Side-chain changes in a minibinder against a thioesterase

A phenylalanine stood out from a helix of the target, a thioesterase superfamily protein from Alphaproteobacteria, with a hydrophobic strand beside it and several basic residues nearby. An 89-residue minibinder was modelled against this site. All structures and binding effects described here were predicted, and none were measured.

Target sequence: MQAIGAQRSEARFLEVVLPEQANHYGTLYGANALHIMGKAAFICATRHARCAVVMAKAETIEFVRPIRIGSIIDIRARIVEQGRSSMTVVVDILPDNPDAPEATPSVTGRFMMVAVDDDGAPMLIPPTVSLYREDIRS

Starting binder: GFWKLIKQYANGEISYEEFRRRMKAEARRTLREEKGITDEEFIRRVLEKLEELIEVYREQGEDAQAQLAWFPYVIQYGNEEAIELAINS

The predicted pose of the binder on its target:
């Protein structure tokens, strides 16, 4: 899995659908698609929060069209809402085919991720921090 | 836990060899003691994947930290099917 980086609130990956990820009809089946999306949501939330996270739920999962073995897929995760300890991540799986300019995902899903401490208890998501913002000194 | 080890390694508090060893030991303990999995071939496959991801993290640094963390998360919170899918990805 190769991350094509964006801001910490976003994550993007390009992958090839392998034979072991597909059913005997040659398409990426639902469980593997959810695995791919869950992984992307986890990575996106972990990079954002810089702490351990857990998936509290997956909701609003839409499978629009099949994805075949050998396809290159563009997996995009982004945080669309944030609470005190929670993050809502939308994950889209799009075809990576420059000759077919489609604007809609093949699969999309919405995932609630929660920041947790070492004991597994919810914790506050730290503010977004960058070195540029923290170089102010008195 | 797994996050503590990742942080200790990231902070230079333990060596790569110690990090690798402790991560694998923690994964084995979790599979056997917390999930009740006794299939040693399955455990071997899990540890093999974990080691692969640890090596990628060593090579890529911070950019791969979240990618490494995903697999221990699945070990801790997933059922056997979820772990099997993670091994194969």
């Amino acid at each position: 899995m190769q991350a094509i980086g964006a801001q910490r609130s976003e994550a993007r990956f390009l992958e090839v659908v392998l034979p072991e990820q597909a059913n005997h009809y040659g398409t990426l089946y639902g469980a593997n698609a959810l695995h791919i999306m869950g992984k992307a949501a986890f990575i996106c939330a972990t990079r954002h929060a810089r702490c351990a996270v857990v998936m509290a739920k997956a909701e609003t999962i839409e499978f629009v069209r099949p994805i075949r073995i050998g396809s290159i897929i563009d997996i995009r995760a982004r945080i669309v809402e944030q609470g005190r300890s929670s993050m809502t991540v939308v994950v889209d799986i799009l075809p990576d085919n420059p000759d077919a300019p489609e604007a809609t995902p093949s699969v999309t899903g919405r995932f609630m991720m929660v920041a947790v401490d070492d004991d597994g208890a919810p914790m506050l998501i730290p503010p977004t921090v960058s070195l540029y913002r923290e170089d102010i000194r008195s | 836990g797994f996050w503590k080890l990742i942080k200790q390694y990231a902070n230079g508090e333990i060596s790569y060899e110690e990090f690798r060893r402790r991560m694998k030991a923690e994964a084995r303990r979790t599979l056997r003691e917390e999930k009740g999995i006794t299939d040693e071939e399955f455990i071997r496959r899990v540890l093999e994947k974990l080691e692969e991801l640890i090596e990628v993290y060593r090579e890529q640094g911070e950019d791969a930290q979240a990618q490494l963390a995903w697999f221990p998360y699945v070990i801790q919170y997933g059922n056997e099917e979820a772990i099997e899918l993670a091994i194969n990805s």

That phenylalanine, F42, met A69, W70 and Y73 of the binder's fourth helix, while the first and fifth helices touched the flanks of the site. Each step altered the best design so far, the incumbent, and was compared with it.

Step 1, W3→E + Y73→V, was strongly disfavored by the calculation. Binder W3, in the first helix, had rested against target T46, C51 and A52, while Y73 had covered target F42 and V54 and hydrogen-bonded to the backbone of M55. With both aromatics gone, the binder could not be placed reliably, and either loss could have been responsible.

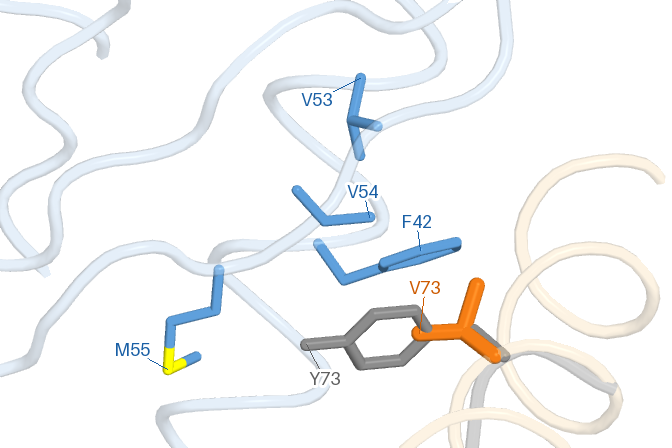
Y73→V laid onto the earlier pose, with the old side chain gray, the new one orange, and target F42, V54 and M55 blue. Here and below, any dashes link polar atoms that lie close in one sampled model; a bond that most other predictions lack is treated as absent in the text.

With K7→L + Y73→F in step 2, predicted affinity decreased. Binder position 7 made no lasting contact in either form. F73 still lay against target F42 and V54 but lacked the hydroxyl needed to bond to the M55 backbone, which was the likeliest cause of the loss.

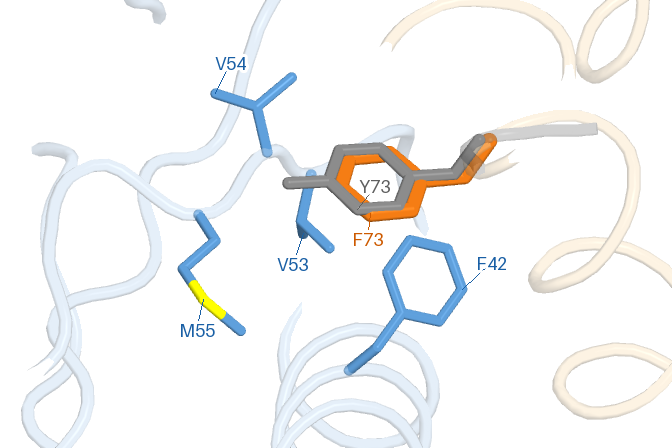
Y73→F beside target F42, V53, V54 and M55.

The variant in step 3, E26→R + W70→F, was predicted to bind more tightly and became the incumbent. F70 met the same target residues as the tryptophan had, H35, K39 and F42, and position 26, in the binder's second helix, stayed out of the interface. The smaller ring may have fitted better, but the contacts did not explain the gain or assign it to either change.

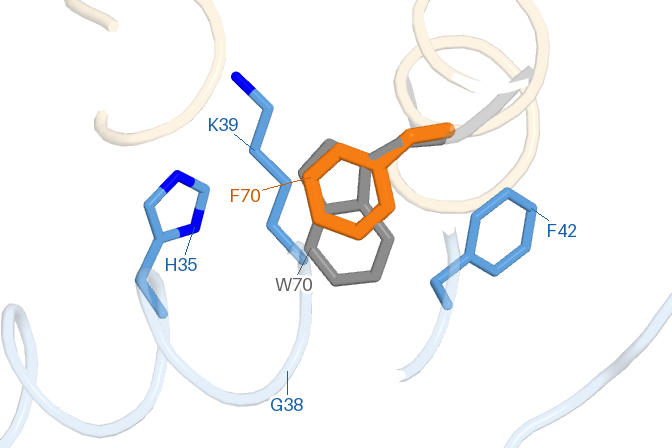
W70→F among target H35, G38, K39 and F42.

Step 4 tried A69→M + F70→V, and the predicted effect was strongly negative. Both binder positions had touched target F42, and the variant had no dependable placement. Methionine may have crowded a space suited to alanine, while the short, branched valine could not offer the broad face of a ring.

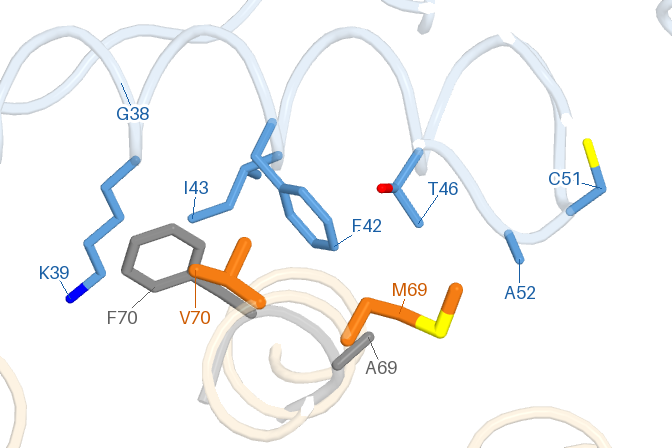
A69→M + F70→V laid onto the earlier pose, near target K39, F42, I43 and T46.

The calculation disfavored step 5, A66→I + S89→G. In the binder's fourth helix, I66 kept the alanine's contacts with target I43, T46 and R47 and added F42. At the binder's C-terminus, a hydrogen bond to target H35 gave way to one from the glycine backbone to K39. Binder W3 also lost target T46, so the added bulk may have nudged neighboring packing.

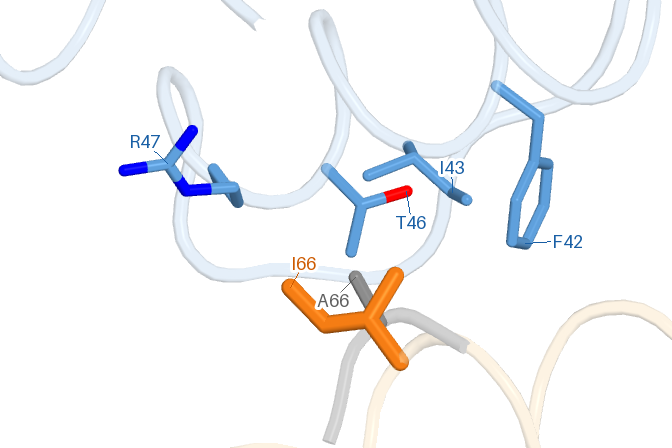
A66→I with target F42, I43, T46 and R47.

In step 6, F70→L + Y77→F, predicted affinity decreased sharply. Binder F70 had lain against target H35, K39 and F42, and Y77, two turns along the helix, against V54. No reliable complex emerged. Losing the ring at 70 was the larger chemical alteration, although the missing hydroxyl at 77 could also have mattered.

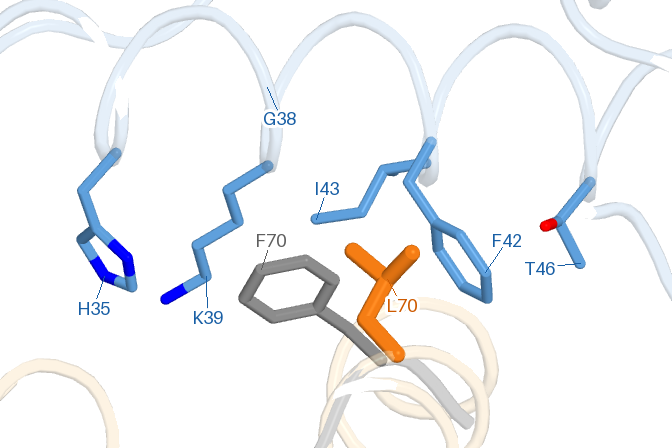
F70→L laid onto the earlier pose, beside target H35, K39 and F42.

Step 7, E62→P + F70→V, was predicted to bind far more weakly. Binder E62, in the fourth helix, had formed a salt bridge with target R8 in the incumbent's model, and with R50 at the start. Proline removed that charge and could have strained the helix, while valine removed the ring next to target F42. The variant's position on the target was uncertain.

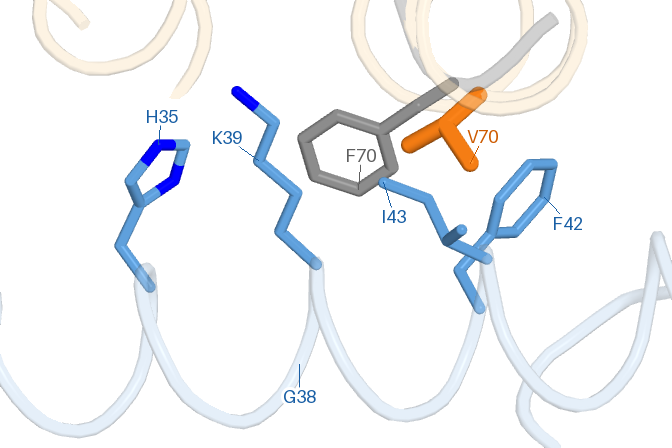
F70→V superposed on the earlier pose, with target H35, K39 and F42.

Step 8, Q67→E + A82→E, was favored by the calculation, and both changes were carried forward. In the binder's fourth helix, Q67 had only grazed target I43, whereas E67 settled against it and formed a salt bridge with R47. Position 82, in the fifth helix, had no persistent partner before or after. The new charge pair was the plausible source of the gain, though it was not tested alone.

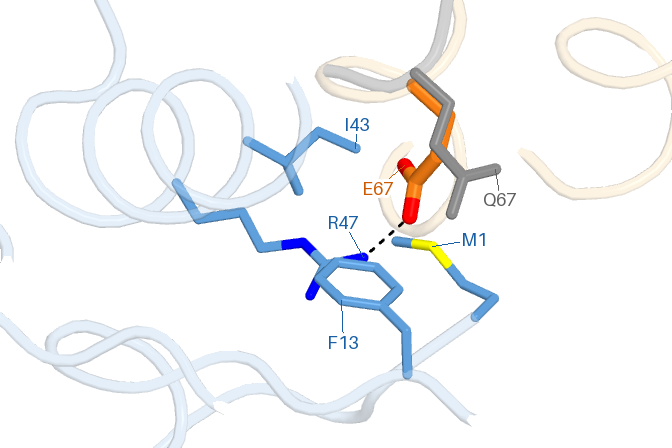
Q67→E with target M1, F13, I43 and R47.

For A69→E + L85→N in step 9, the predicted effect was large and negative. Binder A69 had sat against target F42, and L85, in the fifth helix, against H35. The variant could not be positioned with confidence. Burying charged or polar groups costs them their surrounding water, which may have counted against both changes.

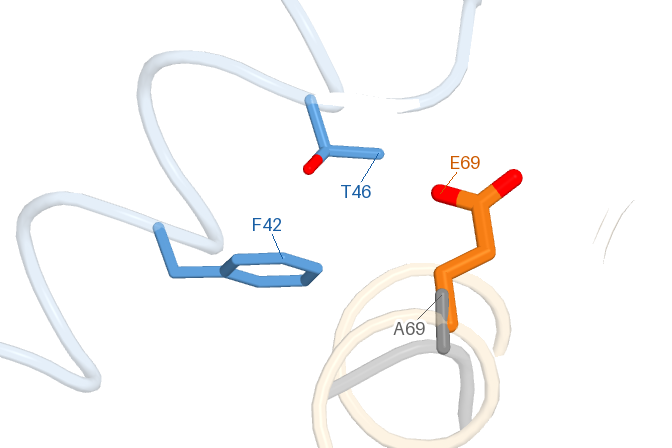
A69→E laid onto the earlier pose, next to target F42 and T46.

Step 10 combined F70→S + Y73→F and was heavily disfavored by the calculation. Serine removed the ring facing target H35, K39 and F42, and phenylalanine removed the hydroxyl that reached M55. No trustworthy arrangement was found. Since F73 had kept its packing in step 2, the serine probably added to the damage.

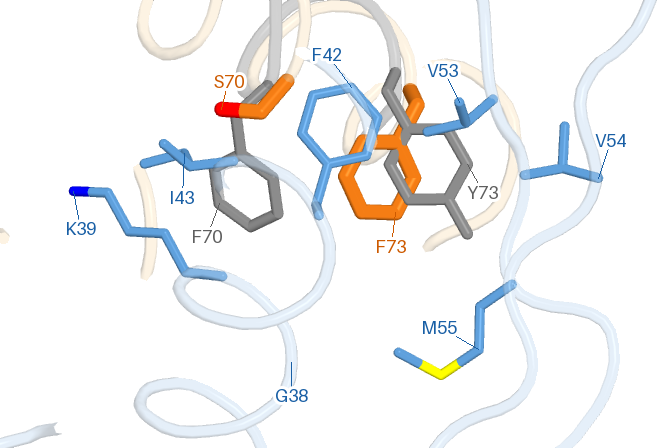
F70→S + Y73→F overlaid on the earlier pose, with target K39, F42, V54 and M55.

Predicted affinity was essentially unchanged by step 11, K4→R + E67→D, and the incumbent stayed. In the binder's first helix, R4 turned a packing contact with target D118 into a salt bridge. The shorter D67 kept its bridge to target R47 but lost I43. The two changes may have offset each other, or each may have mattered little.

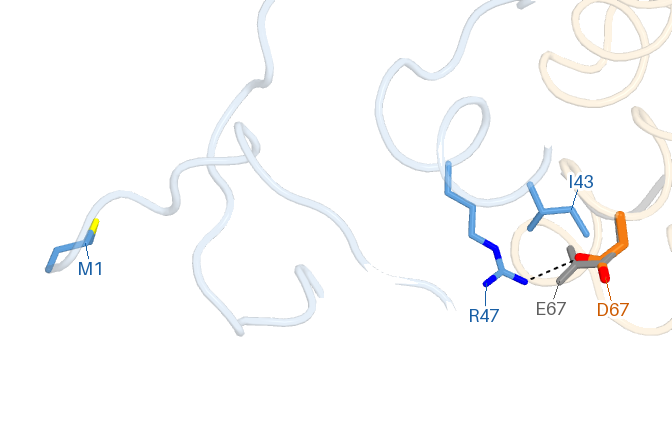
E67→D near target M1, I43 and R47.

After D63→H + Y73→I in step 12, the design was predicted to bind much more weakly. Binder D63, in the fourth helix, had only brushed target R47, whereas Y73 had engaged F42, V54 and M55. The new complex was too uncertain to read, but suspicion fell on isoleucine, which offered neither a ring nor a hydroxyl.

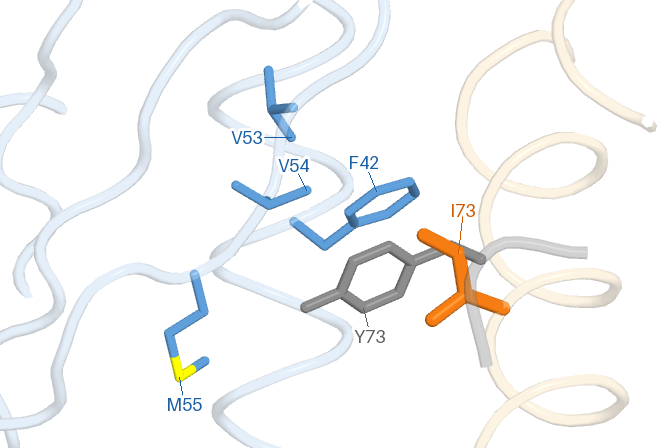
Y73→I beside target F42, V53, V54 and M55.

Step 13, Y73→I + L85→Q, brought a steep decrease in predicted affinity. Along with the tyrosine, it replaced the leucine against target H35, putting a polar amide there. The binder found no convincing placement, and the glutamine's share of the loss could not be separated from the isoleucine's.

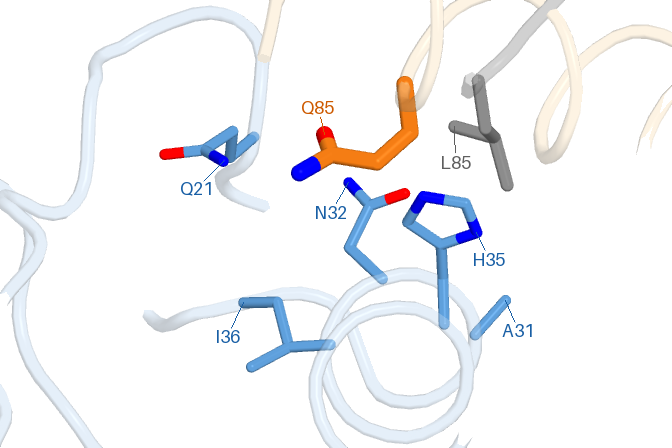
L85→Q with target A31, N32, H35 and I36.

The calculation strongly disfavored E62→Q + A69→L in step 14. Neutral Q62 lost the glutamate's salt bridge with target R50. L69 still touched target F42, but binder W3 slipped off T46. The lost charge, crowding by leucine, or both could have accounted for the result.

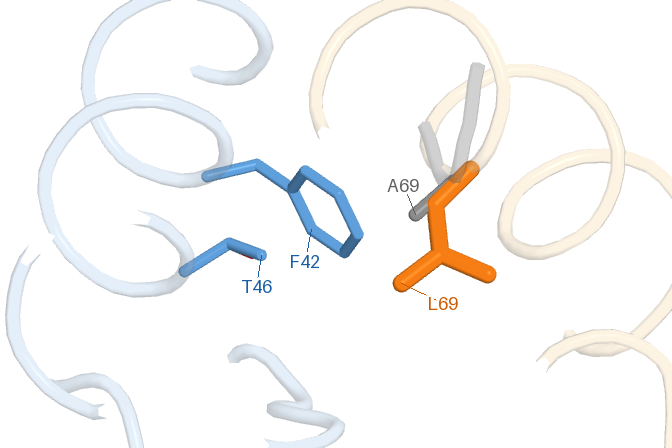
A69→L next to target F42 and T46.

In step 15, E67→P + A86→N, the predicted effect was negative. P67 stayed against target I43 but could not pair with R47, and binder W3 lost contact with target R50. Binder position 86 skimmed target H35 either way. This fitted a role for an acid at 67, although proline could also have distorted the helix.

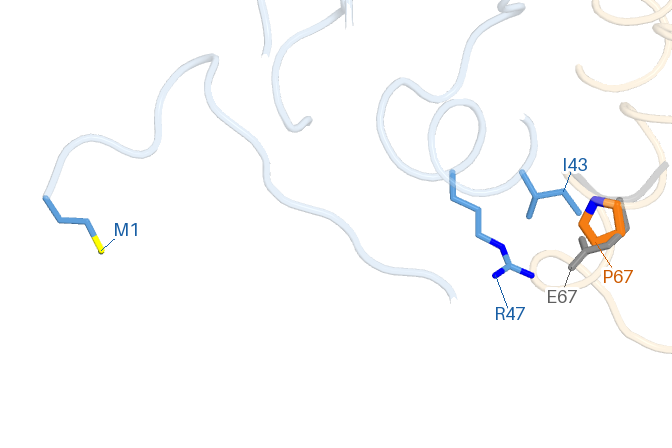
E67→P with target M1, I43 and R47.

Step 16, F70→N + Y73→W, was predicted to bind far more weakly. The binder adopted a different pose, in which N70 had left target H35, K39 and F42 and only just reached M55. W73 kept target V54 but lost F42 and the backbone hydrogen bond. In this pairing, a larger ring did not stand in for tyrosine.

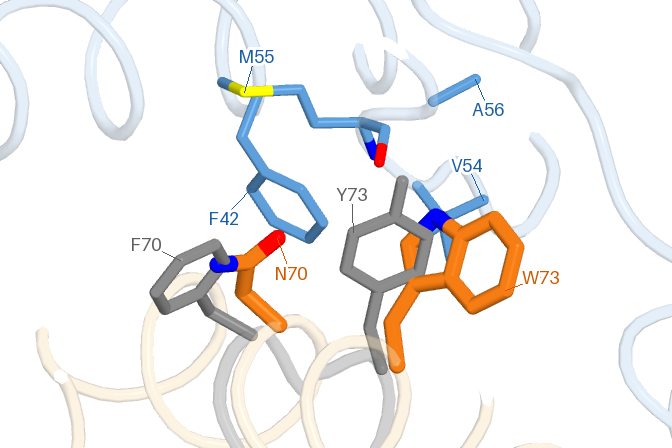
F70→N + Y73→W, with the old binder laid onto the new pose, near target F42, V54, M55 and A56.

The predicted effect of step 17, E81→S + S89→T, was neutral, and neither change was kept. Binder position 81, in the fifth helix, made no regular contact. S89 touched target H35 and K39 only lightly in the incumbent, and T89 gained a hydrogen bond to H35, while binder W3 lost target R50. A bond at a chain end, where water readily competes, may have been worth little.

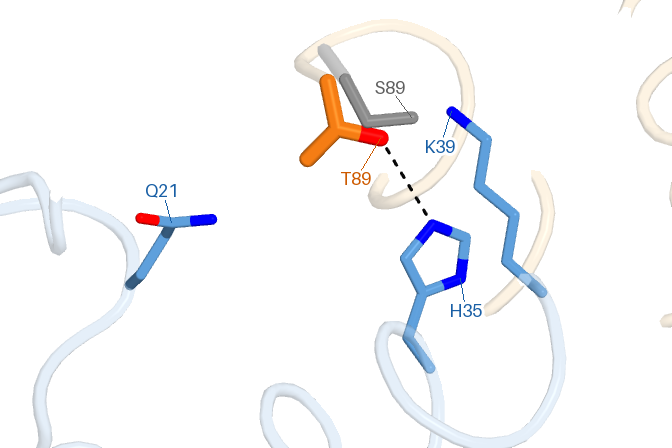
S89→T near target Q21, H35 and K39.

Predicted affinity decreased greatly with D63→W + L85→H in step 18. W63 remained at the fringe of target R47. H85 kept target H35 and added packing and a hydrogen bond with N32, while binder W3 lost target R50. These contacts did not readily explain so large a loss; burying a more polar group at 85 or removing an acid near R47 may have contributed.

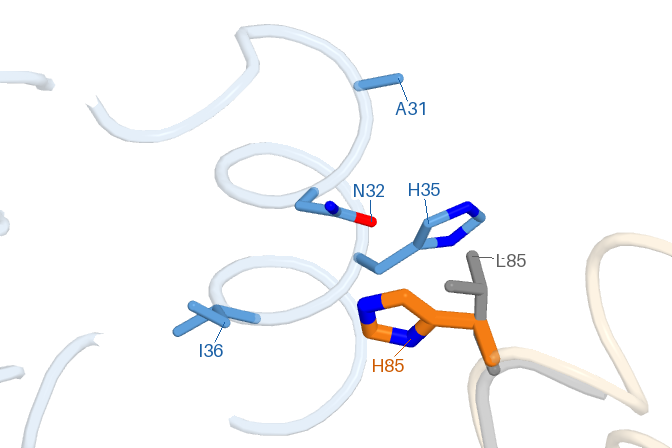
L85→H among target A31, N32, H35 and I36.

Step 19, F70→L + L85→T, was strongly disfavored by the calculation. Binder F70 and L85 had both leaned on target H35, and the variant gave no reliable binding geometry. As in earlier steps, a large loss accompanied a nonaromatic residue at 70 and a polar one at 85, though their shares were unresolved.

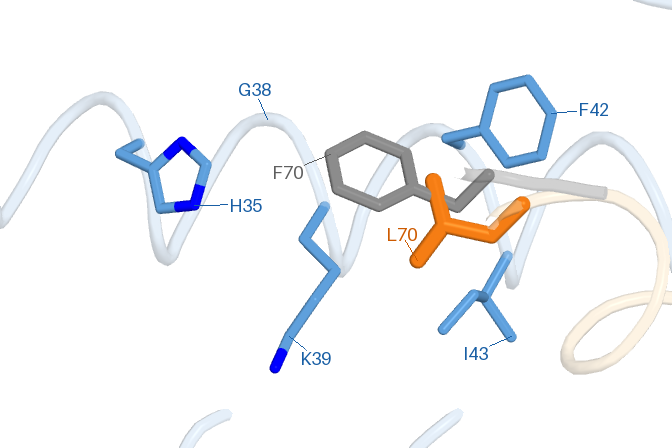
F70→L with target H35, G38, K39, F42 and I43.

The best design overall was the incumbent from step 8, carrying E26→R + Q67→E + W70→F + A82→E. It was predicted to bind much more tightly than the start, and its interface was modelled with confidence.

Final binder: GFWKLIKQYANGEISYEEFRRRMKARARRTLREEKGITDEEFIRRVLEKLEELIEVYREQGEDAQAELAFFPYVIQYGNEEEIELAINS

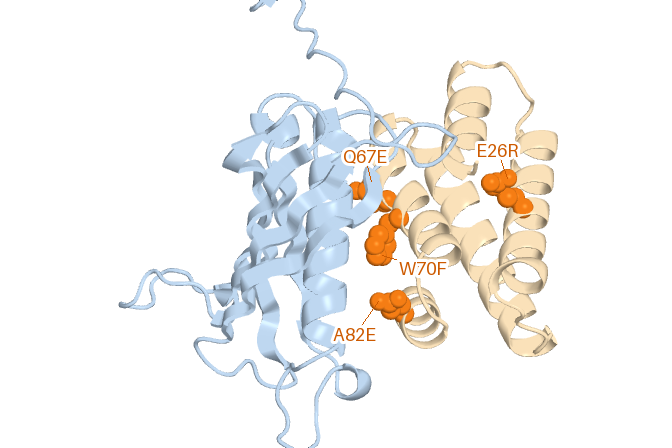
The whole final complex, with the target pale blue, the binder pale orange, and side chains that differ from the start as orange spheres.

The predictions favored a binder that surrounded target F42 with a small alanine at 69, a phenylalanine at 70 and a tyrosine at 73, whose hydroxyl reached the backbone of target M55. Around this core, the best design set W3 against target T46, R50, C51 and A52, a small A66 against I43 and T46, Y77 against V54, and a nonpolar L85 against H35. Acidic side chains suited the target's arginines, with binder E67 pairing with R47 and E62 with R50.

The calculation disfavored variants with nonaromatic residues at binder position 70, replacements for Y73, larger side chains at 66 or 69, polar ones at 85, or proline at 62 or 67. Extra polar contacts at the rim, from positions 4 and 89, came with no net predicted gain. Because changes came in pairs, these preferences were inferences, firmest where several steps agreed.